Antibody Recognition of a Universal Stress Protein

The target is a universal stress protein from Fictibacillus.

Target sequence: MNVYKNILVAVDGSKGAETAFDRAVAVALRNEASLMLAHVIESSLNIPREYSGGLRTQSIEKSEAWADQLLNNFKIKAIERGVKDVRTKIAMGTPKVEIIKGIAPFNSTDLIICGATGTNALQRIFIGSVSEYISRNASCDVLIVRE

Starting antibody Fv, numbered sequentially along each chain: VH: DVQLQESGPSLVKPSQTLSLTCSVTGDSIRYQDWSWIRKFPGNRLEYMGYVDTGGEPYYNPSLKSRISITRDTSKNQYYLDLNSVTTEDTATYYCANGPGEYWGQGTLVTVSA VL: DIVLTQSPATLSVTPGNSVSLSCRASQSIRKSVHWYQQKSHESPRLLIKAASMLASGIPSRFSGSGSGTDFTLSINSVETEDFGMYFCQQSYQTIPTFGGGTKLEIK

In silico complex, binder last:
Amino acid sequence: MNVYKNILVAVDGSKGAETAFDRAVAVALRNEASLMLAHVIESSLNIPREYSGGLRTQSIEKSEAWADQLLNNFKIKAIERGVKDVRTKIAMGTPKVEIIKGIAPFNSTDLIICGATGTNALQRIFIGSVSEYISRNASCDVLIVRE
Amino acid sequence: DVQLQESGPSLVKPSQTLSLTCSVTGDSIRYQDWSWIRKFPGNRLEYMGYVDTGGEPYYNPSLKSRISITRDTSKNQYYLDLNSVTTEDTATYYCANGPGEYWGQGTLVTVSA
Amino acid sequence: DIVLTQSPATLSVTPGNSVSLSCRASQSIRKSVHWYQQKSHESPRLLIKAASMLASGIPSRFSGSGSGTDFTLSINSVETEDFGMYFCQQSYQTIPTFGGGTKLEIK
Repeated sequence: MNVYKNILVAVDGSKGAETAFDRAVAVALRNEASLMLAHVIESSLNIPREYSGGLRTQSIEKSEAWADQLLNNFKIKAIERGVKDVRTKIAMGTPKVEIIKGIAPFNSTDLIICGATGTNALQRIFIGSVSEYISRNASCDVLIVRE
Repeated sequence: DVQLQESGPSLVKPSQTLSLTCSVTGDSIRYQDWSWIRKFPGNRLEYMGYVDTGGEPYYNPSLKSRISITRDTSKNQYYLDLNSVTTEDTATYYCANGPGEYWGQGTLVTVSA
Repeated sequence: DIVLTQSPATLSVTPGNSVSLSCRASQSIRKSVHWYQQKSHESPRLLIKAASMLASGIPSRFSGSGSGTDFTLSINSVETEDFGMYFCQQSYQTIPTFGGGTKLEIK
């Protein structure tokens, strides 16, 4: 029984994201669903405004290169495991907002899969702020994957 | 204030390649899907295809191997090539972002001998 | 291919009255419908996304509803600047398709 057709998994290089990815592949195979692998480069207000021209450009280029490599590695793994329709999306902004408002609606996403924690949160009994926001605010089913 | 501007020839002969450029200002093209859409005489819209944030193109099957959509993030431009045109390709061509929030003004391309 | 059928083809209305435009999909597309307005010699303008979400900068007299196969764009108290073509678009498939359009004209 195919409940889901368009699955979105948000990844950020954390172990939580790897665990979420593994579950997303399993769910996609079971449902014969498409899989969208998404990464949001944080448009951090922590980037000093004094960084202009070259330095800010270099930081963005490194983040883009890292995100491209991350997404391509996951894409290859998903294809090798048998997912027939795997796509990637890179965005810049606030991760929780971009996932819910920018990517999911226009991907026709019917399931968002995310890890319980992200790259900088080690809350053993709490859901990370991005996953918590997504679970409260998404207009589709959300699966939060624990390690 | 994202703005898109189509540019290219307004007249193309049958069997030639139609090549259009979309120039984007106000934001980087790196972070959205970018599409080409055309409107035929008679108000019929056809989505031709798009290039995603990773640079991967997706094409309308009706255009098969005739279409190529590419981008150059350093110039903040993306492109349409449509090969082997006929008079049936006469249309107004629009560039737009994936969600359709921003559109160019459109450029009429006539295919005529 | 998912076919979107818009009706009526032409709708004549007196300004101040309300109207509803129909878009019917050949198979379920859940809420993956978007509505565009196109006036003469202008580019399409996104009005409604994901069946019911009002796009940025669009007046609240526009609203959308529906899910599955039947979708409606409603314009409450039509204004003179609202006349023109209206298209629905599905994004359920990788390559979207458009409906044939509804012309909204002054009665």

All structures here are computed, and every binding outcome is a prediction drawn from them rather than a measurement.

The first trial makes light Y92H in CDR-L3, where the tyrosine rests against target K5. Its effect on binding is predicted to be unfavorable relative to the starting design. The variant has no reliable pose, but histidine's smaller ring may cover less of the lysine's hydrocarbon chain.

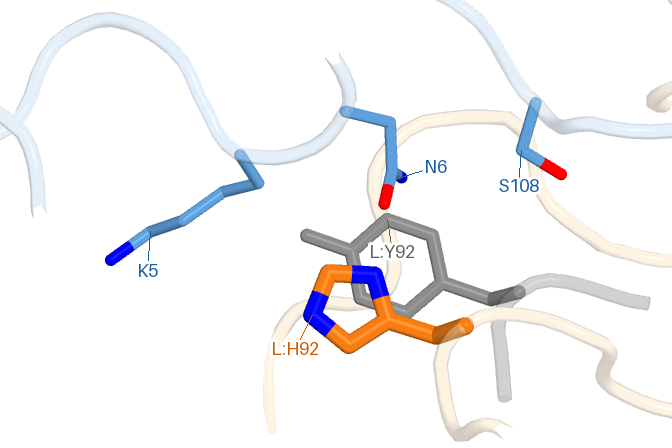
Light Y92H near target K5, N6 and S108, with the old side chain gray, the new one orange and target residues blue. In every panel, a dashed line is a polar contact in that particular model; the discussion ignores those that don't recur across predictions.

The second trial pairs heavy R30H with light H34L. The arginine forms a salt bridge with target D68, and the histidine lies against target F106. The variant shows reduced predicted binding, and the starting design remains the running best. Its placement is uncertain. Histidine lacks arginine's reach and dependable charge, though either substitution could be responsible.

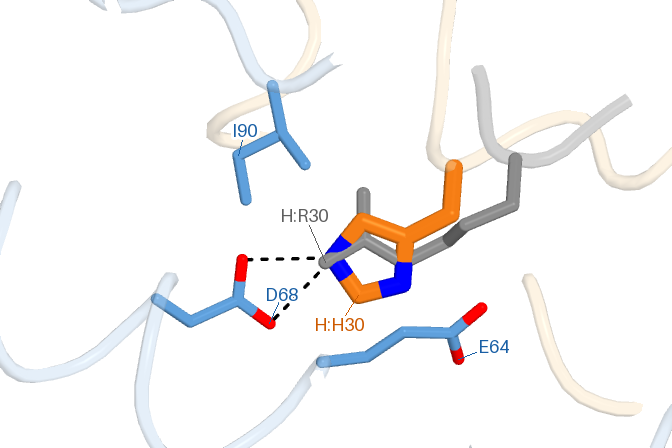
Heavy R30H with target E64, D68 and I90.

The third trial combines heavy Y58I and P99Q, replacing a tyrosine that leans on target R87 and a CDR-H3 proline that meets target F106. Modelling suggests that the pair hinders recognition. No dependable complex emerges; losing either the flat aromatic face or proline's rigidity might be the cause.

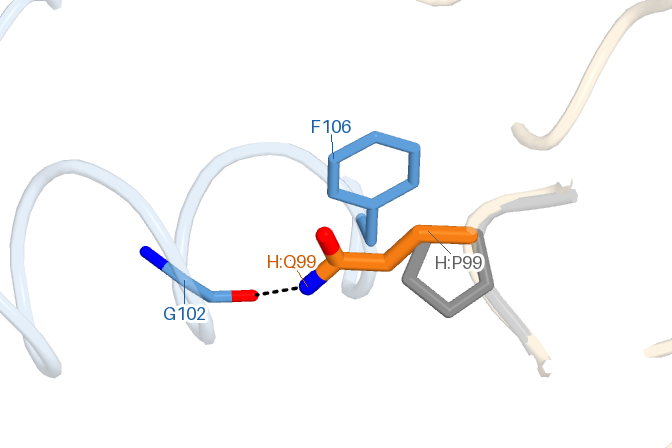
Heavy P99Q with target G102 and F106.

The fourth trial makes light H34L and framework substitution K49V, both at residues touching target F106. The computed verdict is unfavorable. With no settled pose to inspect, the cause is unclear, but adding hydrophobic side chains around this phenylalanine does not appear sufficient to improve the fit.

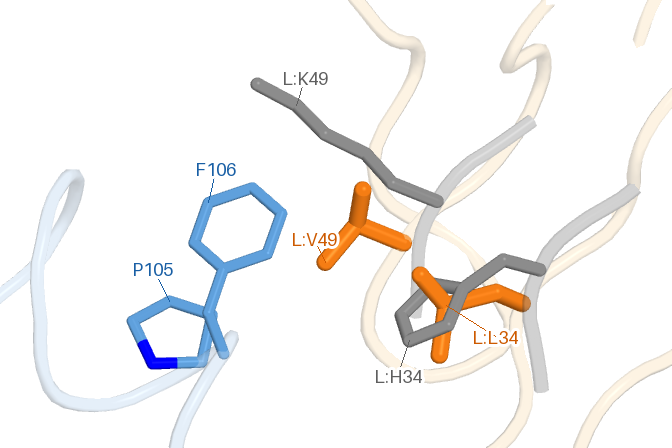
Light K49V and H34L with target P105 and F106.

The fifth trial makes heavy D52R in CDR-H2, where the aspartate grazes T88 on a target strand. The variant shows weaker predicted binding. It cannot be placed with confidence, and a long cation may be awkward beside target R87 and K89.

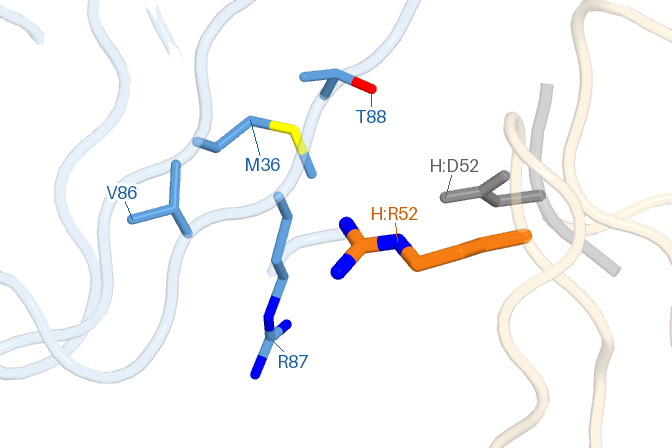
Heavy D52R with target M36, V86, R87 and T88.

The sixth trial combines heavy E56D, heavy P99E and light M53E. Of the old residues, only the proline has a steady contact, with target F106. Modelling suggests that recognition is essentially unaffected, so the set is not kept. Heavy D56 gains a salt bridge to target K75, heavy E99 still meets F106, and light E53 finds no lasting partner. Heavy R30 reaches target E64 and light T94 bonds to target D85, but light K49 leaves F106. Gains and losses may cancel.

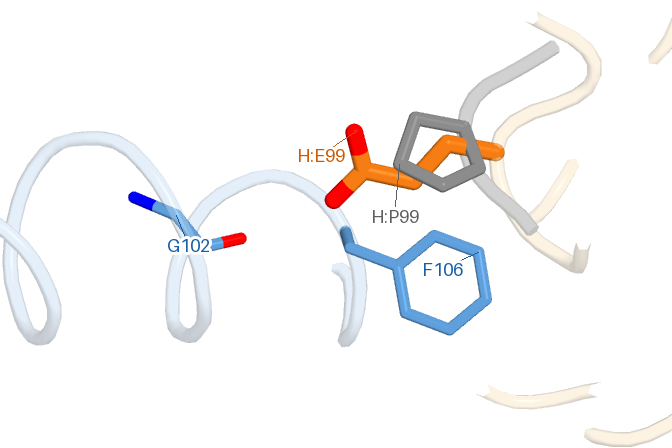
Heavy P99E with target G102 and F106.

The seventh trial makes heavy D33N in CDR-H1, where the aspartate forms a salt bridge with target K89. The predicted effect is unfavorable. Although the pose is unresolved, asparagine keeps roughly the same shape while dropping the charge, which suggests that the charge matters.

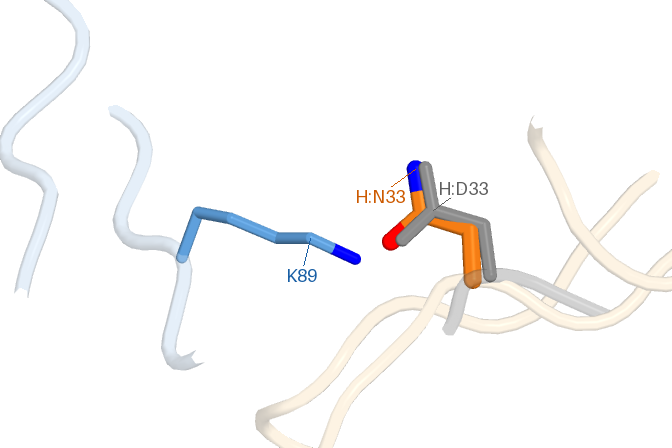
Heavy D33N with target K89.

The eighth trial makes heavy D33E, again at the partner of target K89, and heavy E56D, at a residue without steady contact. The variant shows improved predicted binding and becomes the running best. Heavy E33 keeps the salt bridge and now also lies along the lysine, while heavy D56 pairs with target K75 and heavy Y58 hydrogen bonds to it. The links from heavy R30 to target E64 and light T94 to target D85 return. Glutamate's extra reach plausibly helps, though neither substitution is tested alone.

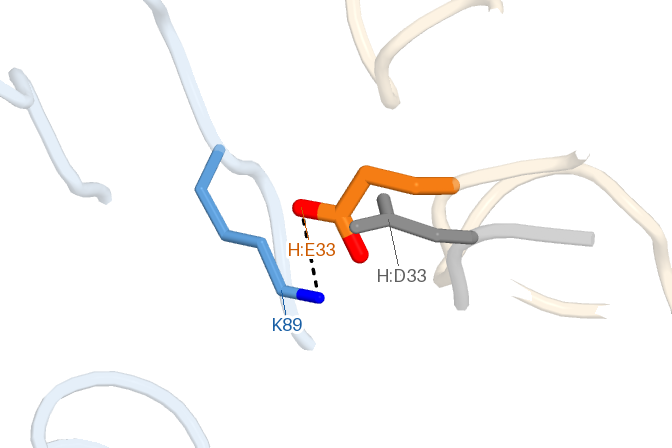
Heavy D33E with target K89.

The ninth trial pairs heavy P99E with light R30S, whose original side chains touch target F106 and D110, respectively. Modelling suggests that the pair greatly hinders recognition, and it gives no trustworthy pose. Since P99E was tolerated in the sixth trial, suspicion falls on losing the arginine beside an acidic target loop, although the backgrounds differ.

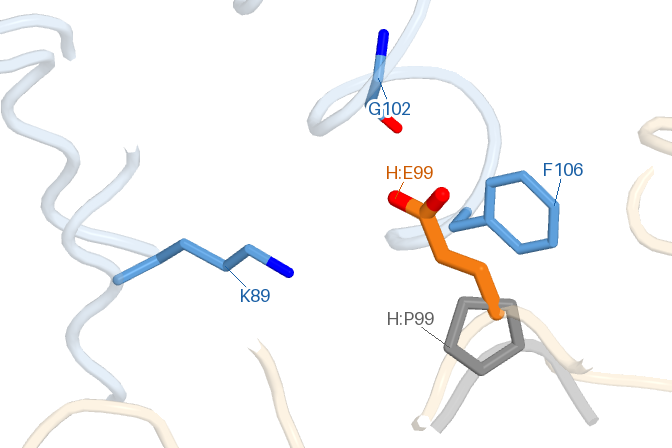
Heavy P99E with target K89, G102 and F106.

The tenth trial combines heavy S28N, heavy R30S and light Y92K. The serine touches target Y51, the arginine bridges E64 and D68 on a target helix, and the tyrosine covers target K5 while its backbone bonds to N6. The prediction is strongly unfavorable. The complex is poorly defined, but removing a cation from the acidic helix and adding one beside K5 could both be costly.

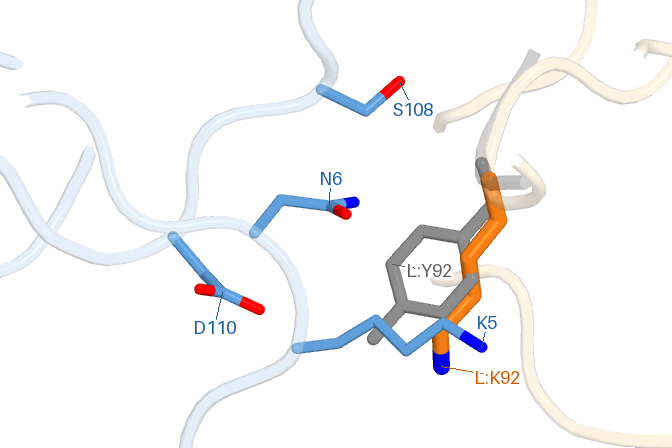
Light Y92K overlaid on the earlier design's pose, with target K5, N6, S108 and D110.

The eleventh trial makes light S91R, where both the serine's backbone and its side chain hydrogen bond to target S108. The variant shows stronger predicted binding and becomes the running best. Arginine keeps the backbone bond and extends to target F106. Contact with that aromatic ring apparently outweighs the lost hydroxyl bond.

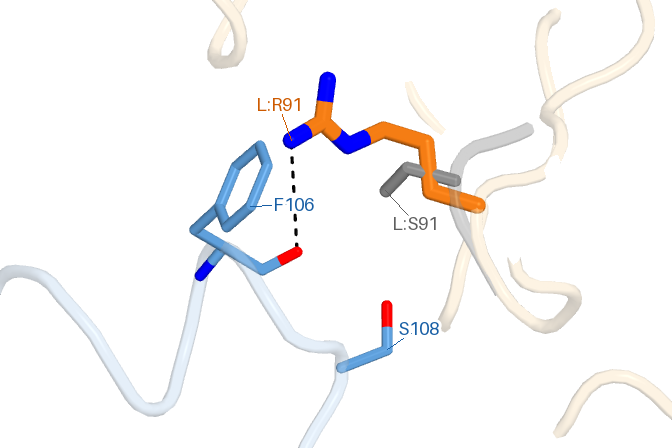
Light S91R with target F106 and S108.

The twelfth trial makes light S32W and V33L in CDR-L1. The serine hydrogen bonds to target S108, while the valine has no steady contact. Modelling suggests that the pair enhances recognition, and both are carried forward. Tryptophan spreads over target P105 and S108, while leucine stays off the interface. New hydrogen bonds join light K31 to target S139, light Y92 to target D110, and heavy T53 to the target T88 backbone. The broad ring probably fills space that serine left open, though leucine may help shape the loop.

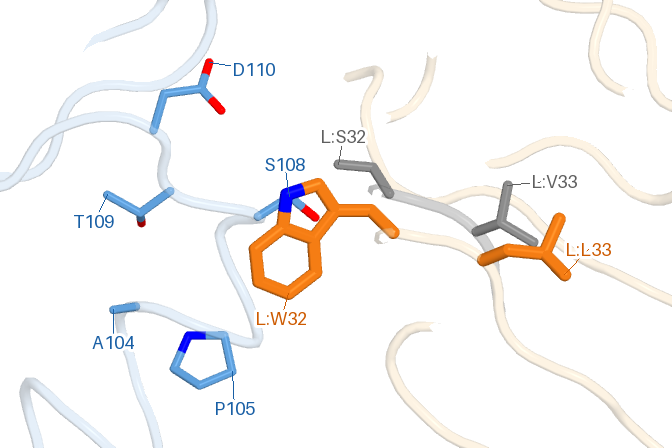
Light S32W and V33L with target A104, P105, S108, T109 and D110.

The thirteenth trial combines heavy Q32N, T53S and Y58K. The glutamine brushes target K89, and the threonine touches K89 and bonds to the target backbone at T88 and I90. The tyrosine rests on target R87 and bonds to the V86 backbone. The computed call is favorable, making this the running best. Heavy N32 still only brushes K89, and S53 lies against K89 and I90 without threonine's bonds. Heavy K58 keeps the V86 bond and adds a salt bridge to target D85. The heavy G54 backbone bonds to T88, and light T94 replaces heavy Y50 in bonding to R87. The new charge pair is a plausible contributor, but credit cannot be divided.

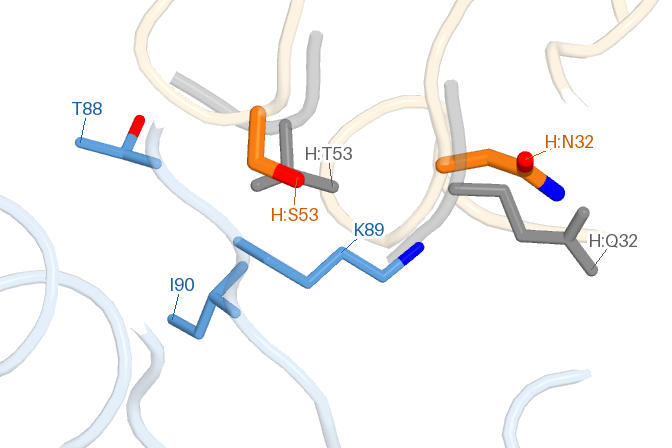
Heavy T53S and Q32N with target T88, K89 and I90.

The fourteenth trial pairs heavy Y31D with heavy P99A. The tyrosine nestles among target R49, E64, I90, A91 and M92, hydrogen bonding to E64 and, through its backbone, to K89; the proline touches target F106. The variant shows sharply reduced predicted binding. No convincing pose remains. Aspartate would strip away aromatic surface and put like charge near E64, and alanine may add to the loss.

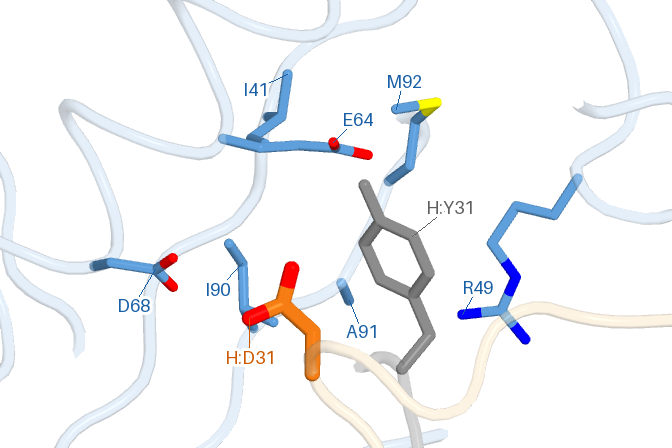
Heavy Y31D overlaid on the earlier design's pose, with target I41, R49, E64, D68, I90, A91 and M92.

The fifteenth trial combines heavy G26Y with light Y92H. The glycine skims target E50, while the tyrosine touches target K5 and D110 and hydrogen bonds to D110 and N6. Modelling suggests that the pair hinders recognition. Heavy Y26 makes no lasting contact, and target R87 switches back from light T94 to heavy Y50. Light H92 retains K5 and the backbone bond to N6 but loses D110, so it may simply be too short, in keeping with the first trial.

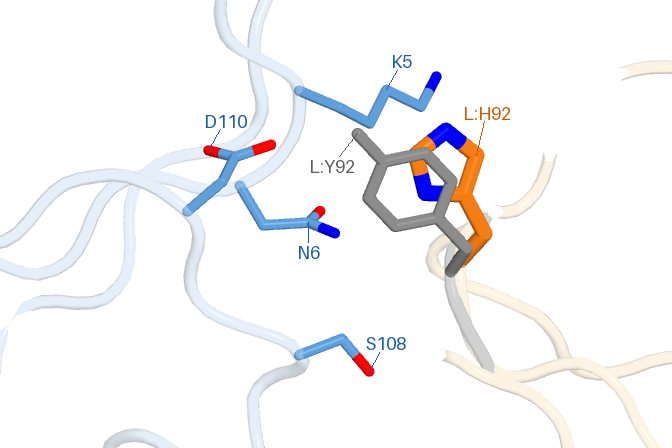
Light Y92H with target K5, N6, S108 and D110.

The sixteenth trial makes heavy D52H, where the aspartate now hydrogen bonds to the target T88 backbone. The predicted effect is strongly unfavorable. The pose is indeterminate, but together with D52R the result suggests that this position needs a small side chain, a negative charge, or both.

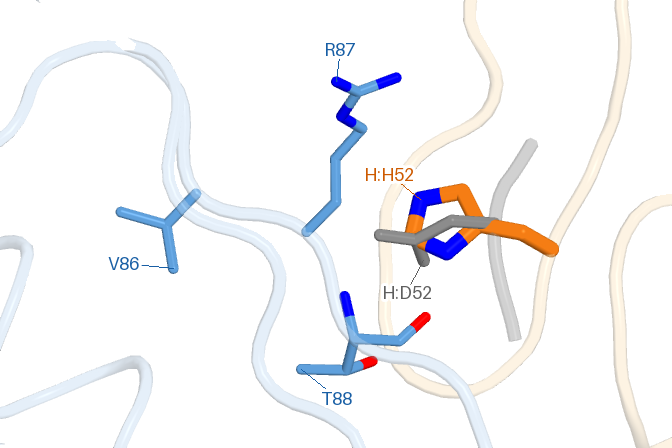
Heavy D52H with target V86, R87 and T88.

The overall best comes from the thirteenth trial. It carries heavy Q32N, D33E, T53S, E56D and Y58K with light S32W, V33L and S91R. Its interface is confidently modelled, and its predicted binding is far better than that of the starting design.

Final sequence: VH: DVQLQESGPSLVKPSQTLSLTCSVTGDSIRYNEWSWIRKFPGNRLEYMGYVDSGGDPKYNPSLKSRISITRDTSKNQYYLDLNSVTTEDTATYYCANGPGEYWGQGTLVTVSA VL: DIVLTQSPATLSVTPGNSVSLSCRASQSIRKWLHWYQQKSHESPRLLIKAASMLASGIPSRFSGSGSGTDFTLSINSVETEDFGMYFCQQRYQTIPTFGGGTKLEIK

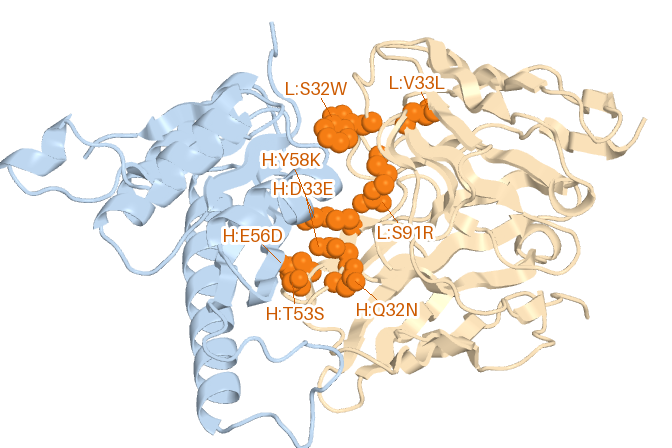
The final complex, with the target pale blue, the binder pale orange and side chains that differ from the start as orange spheres.

The predictions favor matching this target's charges patch by patch. On the heavy chain, that means acids at 27, 33 and 56 facing target R49, K89 and K75, arginine at 30 facing E64 and D68, and lysine at 58 facing D85. Heavy D52 and G54 hold the target strand at T88, Y31 supplies an aromatic ring beside I90 to M92, and P99 rests on F106.

On the light chain, the predictions favor R30 and Y92 around target D110, a broad ring at 32 over P105 and S108, and arginine at 91, whose backbone holds S108. They disfavor neutralizing heavy 33, putting arginine or histidine at heavy 52, and shortening light Y92 to histidine. Removing heavy R30, heavy Y31 or light R30 also looks risky, though that evidence comes only from combined substitutions.